The target is the phosphohistidine phosphatase SixA from a Clostridiaceae bacterium: MNIILVRHAKAEQSFSKPDIQRDLNPNGKKDIRKKAQRLTEKLEKENKLYCFSSSANRARQTAEIIIEELEQQSFQIEKIEDLGIYHGDFTLVENELYNFENNDTLLIVGHQPTLSFWAREWSDNYISFSTGDMACFKILSESPLKAEFLWKIE

The starting design is a 74-residue minibinder: MSPKELFEALLAQRNFGELLELVKNFNKDEVKEIFEDFMIYFFQELPSKGPSSWTDEDLDEFDEIMAYMEKKLQ

Modelled complex:
């Protein structure tokens, strides 16, 4: 089973709206679309894909673009929105790991610095994430959660 | 001023260029203390308390410094 951590794409800088409501900017949308196309080259179509997304607009929009590109390549993918990810709480994702099969792949669209901290906790590697970056890990055990870093799209 | 206090002062100024140069001159014990303290601090201060004044660019530059420190501890 693999987990792919994704930092949301580049968002607008707006001080006039709540942080959770900031949208992707045009360059962020173009960038994540290209990275999603590269992602399709690393996935196998026989595998079931799940996408957990933070509730922040920028994360939802990032997930939507990734899902669009995957579906255009005939991948099957389910989207799940989780406000906990916005708050840096992976408890729901970790609890759901027991319900997934060995060939399943989880995409998690979230935020810095949390993604780097979970990657370090799981794999003993500090993985940096610019906006739109993706890092893939192979799950080695679920209790405790341990993983091996495989590759990064940047 | 202690290495940690100097690190925090430069971070508060968002002077990431000087911050990186500072960390390059710390020994492994100094880097280890700072790295571990900030891993714990940021884990506890995630989005509900995250630096609302930090831009995505600020997070990118800080992340580079954290990656440098981790690599130095290897």
């Amino acid at each position: 089973m693999n987990i792919i951590l994704v930092r949301h794409a580049k968002a607008e800088q707006s001080f006039s709206k709540p942080d959770i409501q900031r949208d992707l900017n045009p360059n962020g949308k173009k960038d994540i679309r290209k990275k999603a196309q590269r992602l399709t080259e690393k996935l196998e179509k026989e595998n079931k894909l799940y996408c957990f997304s933070s509730s922040a607009n920028r994360a939802r929009q990032t997930a939507e673009i990734i899902i669009e590109e995957l579906e255009q390549q005939s991948f099957q993918i389910e989207k799940i929105e989780d406000l906990g990810i916005y708050h840096g709480d992976f408890t729901l994702v970790e609890n759901e790991l027991y319900n997934f099969e060995n060939n399943d792949t989880l995409l998690i669209v979230g935020h810095q610095p949390t993604l780097s901290f979970w990657a370090r906790e799981w794999s003993d590697n500090y993985i940096s994430f610019s906006t739109g970056d993706m890092a893939c890990f192979k799950i080695l055990s679920e209790s405790p959660l341990k993983a091996e870093f495989l590759w990064k799209i940047e | 001023m202690s290495p940690k206090e100097l690190f925090e002062a430069l971070l508060a100024q968002r002077n990431f260029g000087e911050l990186l140069e500072l960390v390059k001159n710390f020994n492994k014990d100094e880097v280890k203390e700072i790295f571990e303290d900030f891993m714990i601090y940021f884990f506890q201060e995630l989005p509900s308390k995250g630096p609302s004044s930090w831009t995505d660019e600020d997070l990118d530059e800080f992340d580079e410094i954290m990656a440098y420190m981790e690599k130095k501890l290897q």

The target site has a largely hydrophobic patch (P113, F117, Y126) bordered by R120, and a polar region with basic R7, K10 and R22. Binder helix 3 lies on the patch, while helix 4 reaches from the basic residues to Y126. All structures and binding effects here are computed predictions, not measurements.

Each trial mutates the reference, the best design so far. Mutated residues are the binder's, and the partners they touch are the target's.

Q: In helix 3, F35 and M39 both rest on R120 and Y126, and M39 also on F117. Is F35Y/M39V a good or bad idea for binding?

A: Neither, really: predicted binding holds steady, and the reference stays. The pose shifts, Y35 hydrogen-bonds to R120, and V39 only grazes it. New packing by binder F43 and P47 may offset the lost contacts.

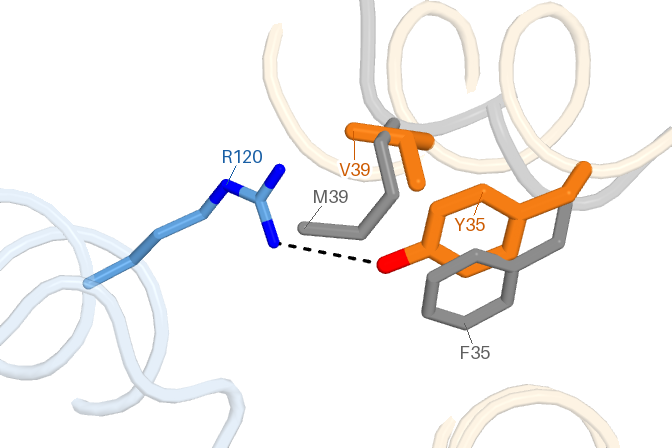
F35Y/M39V beside R120, with old side chains gray, new ones orange and target residues blue. Throughout, dashed lines are the polar contacts of just the one model drawn; the text counts only contacts that most of the models share.

Q: M39 sits on the patch, Q44 has no steady partner, and loop residue P47 brushes H87 and G88. Which way does M39K/Q44S/P47G move binding?

A: Downward, in the prediction, with no reliable pose. Lysine may be unwelcome between aromatic rings and positive R120, though the other mutations could contribute.

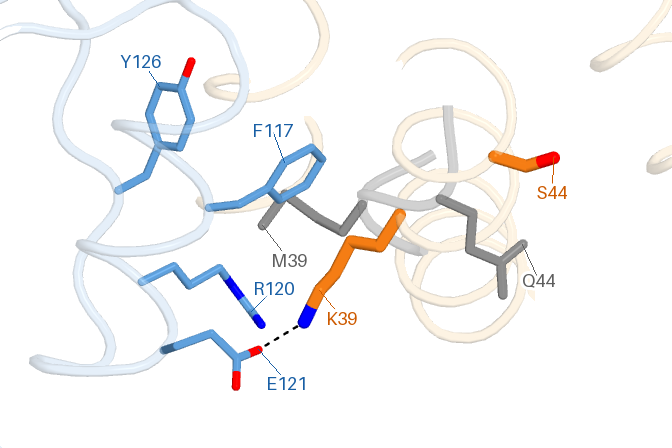
M39K and Q44S with target F117, R120, E121 and Y126.

Q: In the loop, L46 contacts P113, T114 and F117, while S48 skims H87. Is L46E/S48H a weaker or stronger partner?

A: Apparently neither, as modelled, so it is not kept. E46 hardly reaches P113, but H48 hydrogen-bonds to Y86 and lies against H111, perhaps compensating.

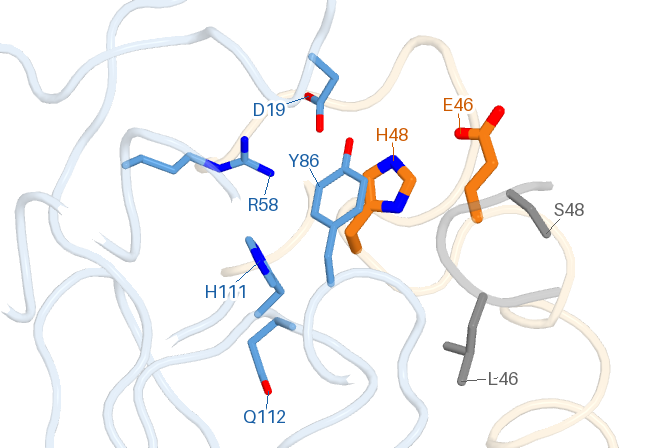
L46E/S48H with target Y86, H111 and Q112.

Q: In helix 4, D56 forms a salt bridge with R7 and touches T131, while E70 leans on Y126. If I introduce D56A/E70Q, does binding go down?

A: Yes, predicted binding drops sharply, and the pose is uncertain. Losing the charge that pairs with R7 is a likely cause, though not tested alone.

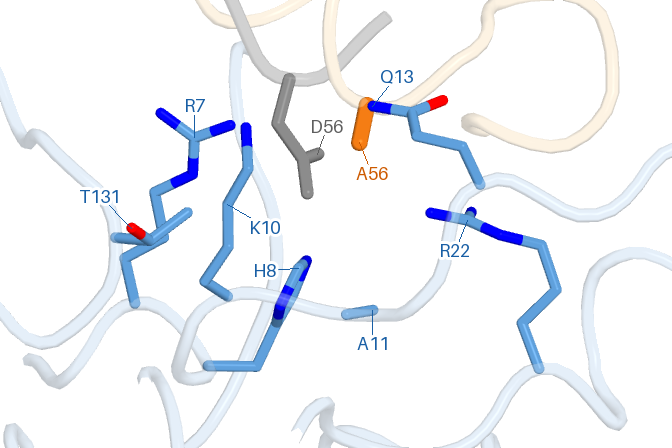
D56A among target R7, K10, R22 and T131.

Q: P47 lightly touches H87 and G88, and A67 sits against Y126. Is P47K/A67W a good idea?

A: A bad one; computed binding falls. No dependable pose emerges, but tryptophan may be too large for alanine's place.

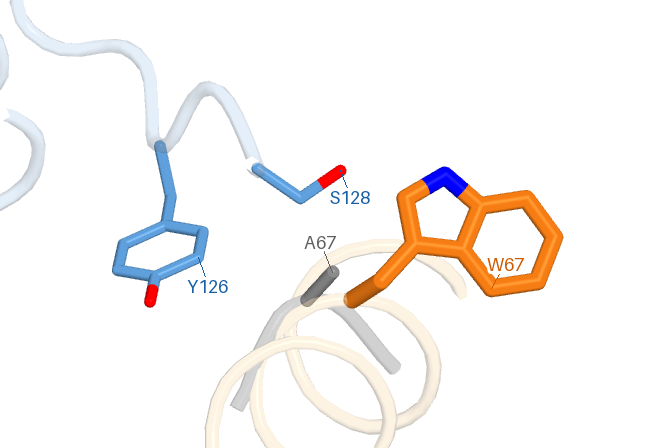
A67W beside target Y126 and S128.

Q: D63 hydrogen-bonds to Q112, Y126 and the F129 backbone, near A67 on Y126. In which direction does D63E/A67L take binding?

A: Downward: predicted binding deteriorates, leaving the placement unclear. Glutamate keeps the charge, but its extra carbon could misalign those bonds, and leucine could crowd Y126.

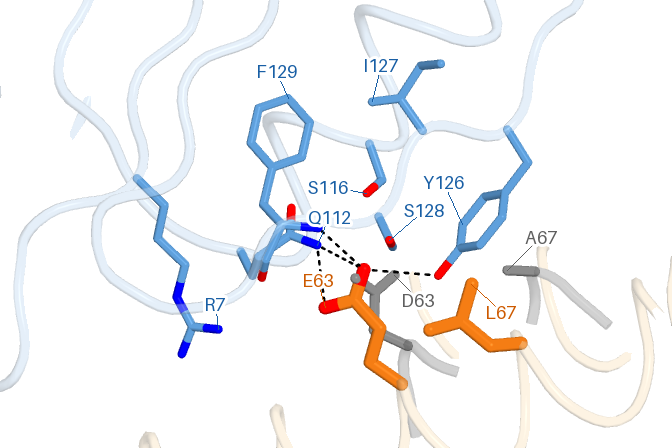
D63E/A67L with target Q112, Y126, S128 and F129.

Q: M39 touches F117, R120 and Y126, M66 touches Y126, and L73 has no lasting contact. Is M39V/M66L/L73I weaker or stronger?

A: Stronger, the model suggests, and it becomes the reference. V39 keeps R120 and L66 keeps Y126. Binder F42 and F43 now reach Y126 as F35 leaves it, and F43 adds S116. The smaller valine may let these rings settle closer, but no single mutation can take the credit.

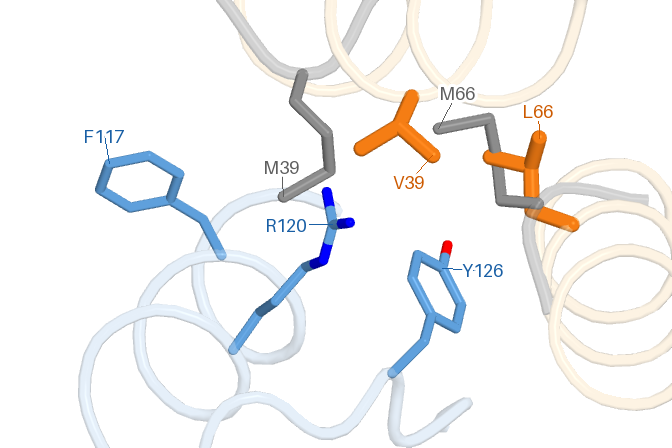
M39V and M66L with target F117, R120 and Y126.

Q: D60 pairs with R7 and touches S130, while L66 meets Y126. Does D60W/L66W lower binding?

A: Yes, steeply in the prediction, with no trustworthy pose. Removing a salt bridge and adding two bulky rings could each disrupt the fit of helix 4.

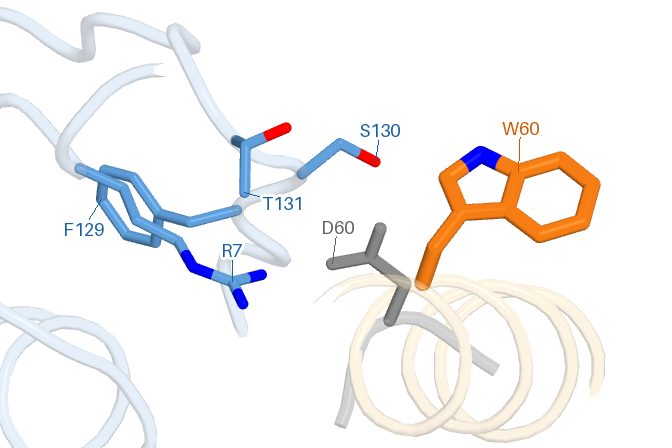
D60W near target R7, F129, S130 and T131.

Q: E36 forms a salt bridge with R120, D56 bridges R7 and R22, and E64 hydrogen-bonds to S128. E36R/D56G/E64T: good idea or bad?

A: Bad; predicted affinity plunges, and the pose is unresolved. Three acids vanish, arginine may repel R120, and glycine may loosen the helix.

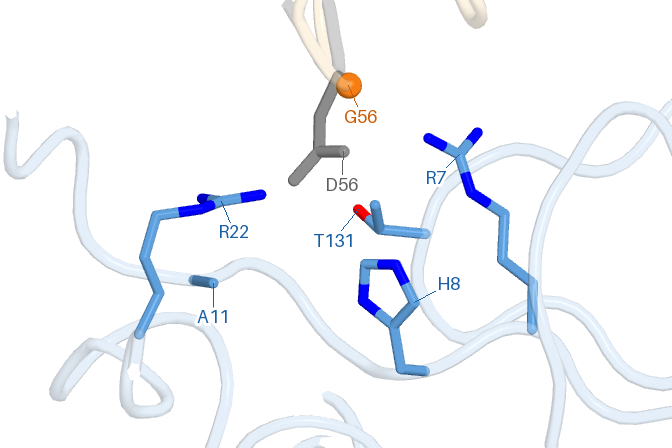
D56G with target R7, R22 and T131.

Q: F42 lies on P113 and Y126, and E70 hydrogen-bonds to the Y126 backbone. Where does binding go with F42W/E70V?

A: Down, as computed. In a shifted pose, W42 meets P113 and F117, V70 touches Y126 without the hydrogen bond, and binder F43 loses S116 and Y126. The larger ring may displace its neighbor.

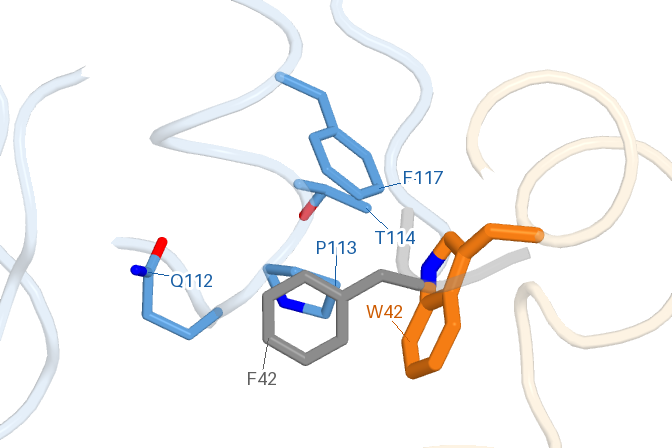
F42W with target Q112, P113, T114 and F117.

Q: E36 pairs with R120, F42 touches P113 and Y126, and D63 bonds to Q112, Y126 and F129. Is E36K/F42Y/D63S a weaker or stronger partner?

A: Much weaker, by prediction, and without a credible pose. Charge reversal beside R120 and serine's shorter reach are both plausible causes.

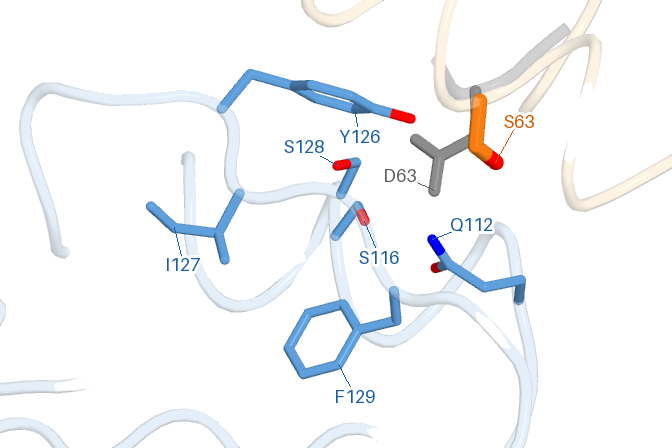
D63S among target Q112, Y126, S128 and F129.

Q: F35 just grazes R120, and A67 rests on Y126. If I make F35M/A67R, does binding fall?

A: Yes, modelled binding drops. M35 makes only glancing contacts and R67 stays on Y126, but the pose moves and binder F42 and F43 lose that ring. Bulk at 67 may be responsible, consistent with the tryptophan and leucine variants.

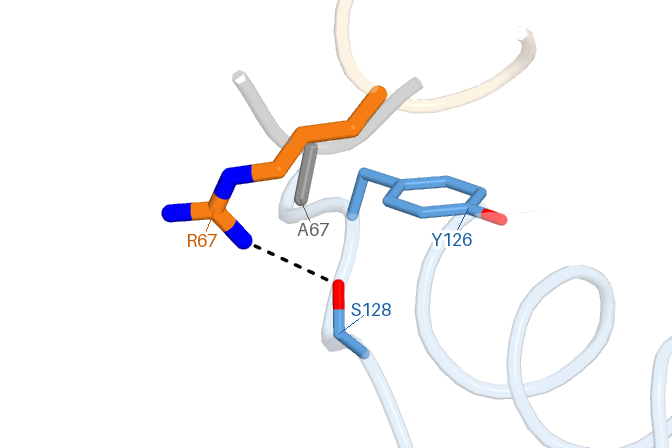
A67R beside target Y126 and S128.

Q: Loop residue S52 has no steady partner, while E70 both touches Y126 and bonds to its backbone. Is S52A/E70N a good or bad idea?

A: Good: predicted affinity rises, making this the reference. A52 has no steady partner either, and N70 touches Y126 without the hydrogen bond. The contacts do not explain the gain.

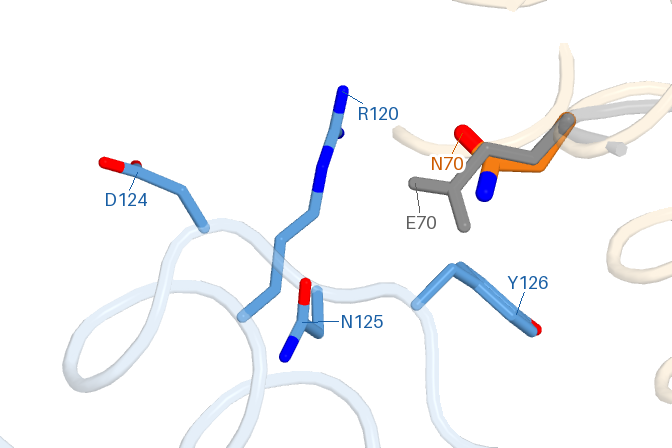
E70N near target D124, N125 and Y126.

Q: F35 skims R120, and D63 still bonds to Q112, Y126 and F129. Which direction does binding take with F35W/D63S?

A: Far downward, in the model. W35 lies against R120 and Y126, but S63 keeps only the Q112 bond, the pose shifts, and binder E36 loses R120. The added packing apparently cannot replace these polar links.

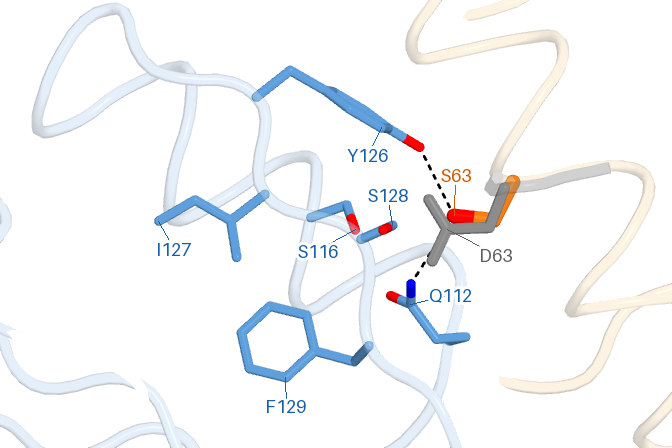
D63S with target Q112, S116, Y126 and F129.

Q: F35 brushes R120, while F43 nestles among S116, F117, R120 and Y126. Is F35L/F43E weaker or stronger?

A: Far weaker, the prediction says, with no settled pose. Replacing a well-packed ring at 43 with a charge that prefers water is probably costly.

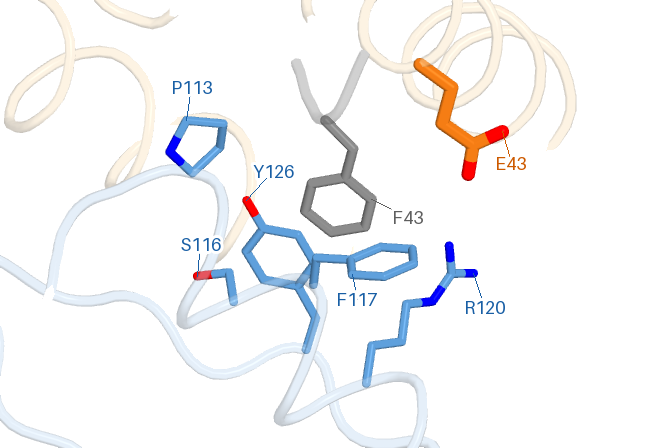
F43E among target S116, F117, R120 and Y126.

Q: F42 touches P113, and F43 spans S116, F117, R120 and Y126. Does binding go down with F42L/F43I?

A: Yes, computed binding drops heavily. The binder shifts, L42 has no steady contact, I43 retains only F117, and salt bridges to target R120 and R22 break. Hydrophobicity alone seems insufficient; the rings' size and shape probably matter.

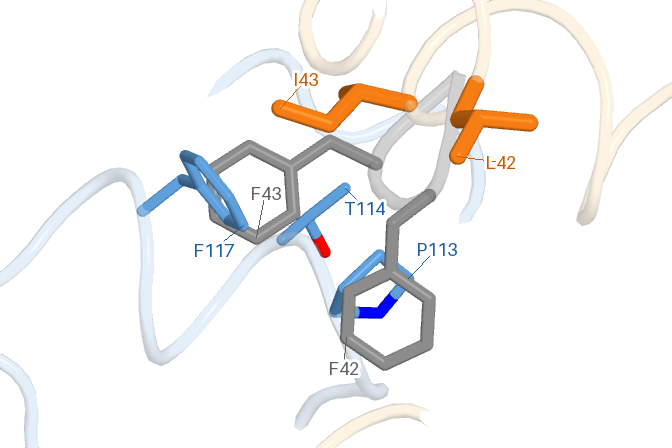
F42L/F43I with target P113, T114 and F117.

Q: L59 scarcely reaches R7 and Q112, while D60 pairs with R7. L59I/D60V: good idea or bad?

A: Bad; expected binding falls sharply, and no clear pose remains. As with D60W, the lost salt bridge is a likely cause.

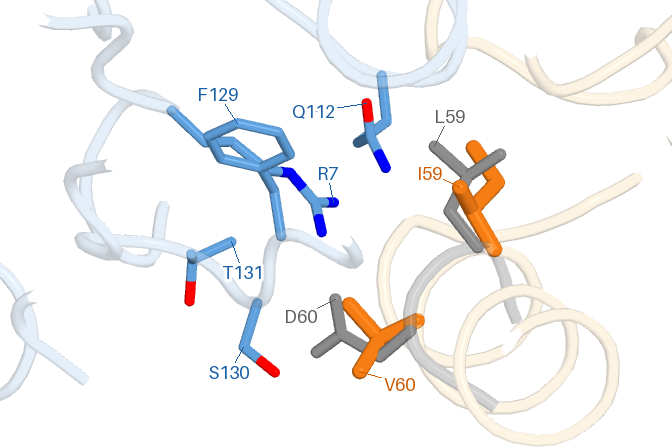
L59I/D60V with target R7, Q112 and S130.

Q: F38 makes no lasting target contact, and L59 grazes R7 and Q112. Which way does F38A/L59I move binding?

A: Upward: predicted binding improves, and this becomes the reference. I59 settles against Q112, binder F35 regains Y126, and A38 has no steady partner. Either mutation could help, and the result points to D60V as the previous trial's problem.

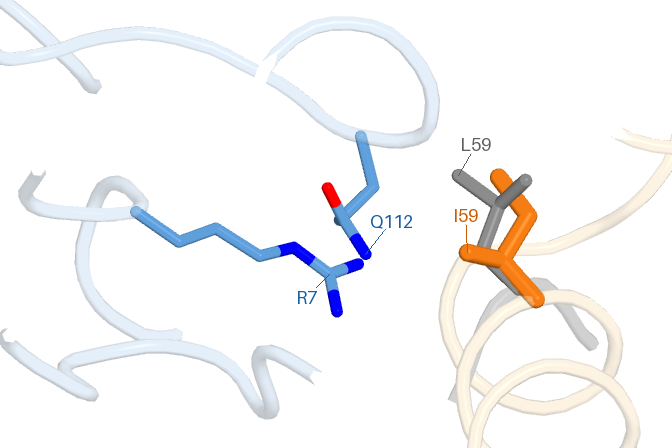
L59I beside target R7 and Q112.

Q: F35 rests on Y126, and V39 on R120 and Y126. Is F35E/V39T a weaker or stronger partner?

A: Weaker, as modelled. E35 gains a salt bridge to R120, but binder E36 loses its own, and T39 keeps only Y126. The variant seems to trade one bridge for another while giving up hydrophobic packing.

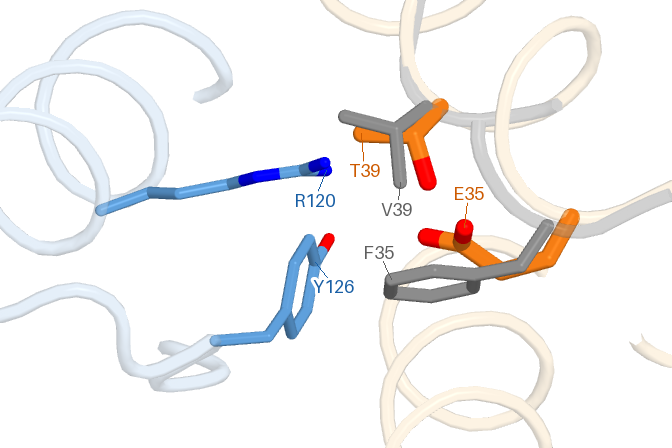
F35E/V39T with target R120 and Y126.

The best design carries F38A/M39V/S52A/L59I/M66L/E70N/L73I and is predicted to bind far better than the start: MSPKELFEALLAQRNFGELLELVKNFNKDEVKEIFEDAVIYFFQELPSKGPASWTDEDIDEFDEILAYMNKKIQ

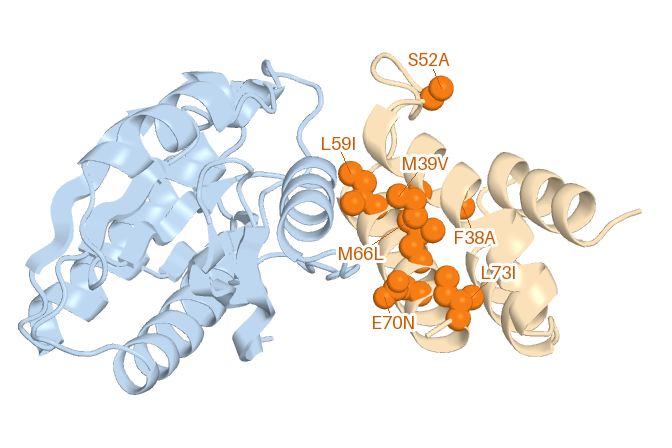
The final complex, with the target pale blue, the binder pale orange and mutated side chains as orange spheres.

For the target's hydrophobic patch, the predictions favor phenylalanines at binder positions 42 and 43, with F35, V39, L66, a small A67 and N70 gathered around target Y126. They also favor well-placed binder acids: E36 facing R120, D56 facing R7 and R22, D60 facing R7, and the untested E57 facing K10. Position 63 appears to need aspartate's particular reach to bond with target Q112, Y126 and F129, while isoleucine at 59 fits against Q112.

Because the mutations come in groups, these preferences are inferences. The predictions argue against removing those acids, placing positive charge near target R120, replacing the central phenylalanines, or adding bulk at binder positions 66 and 67.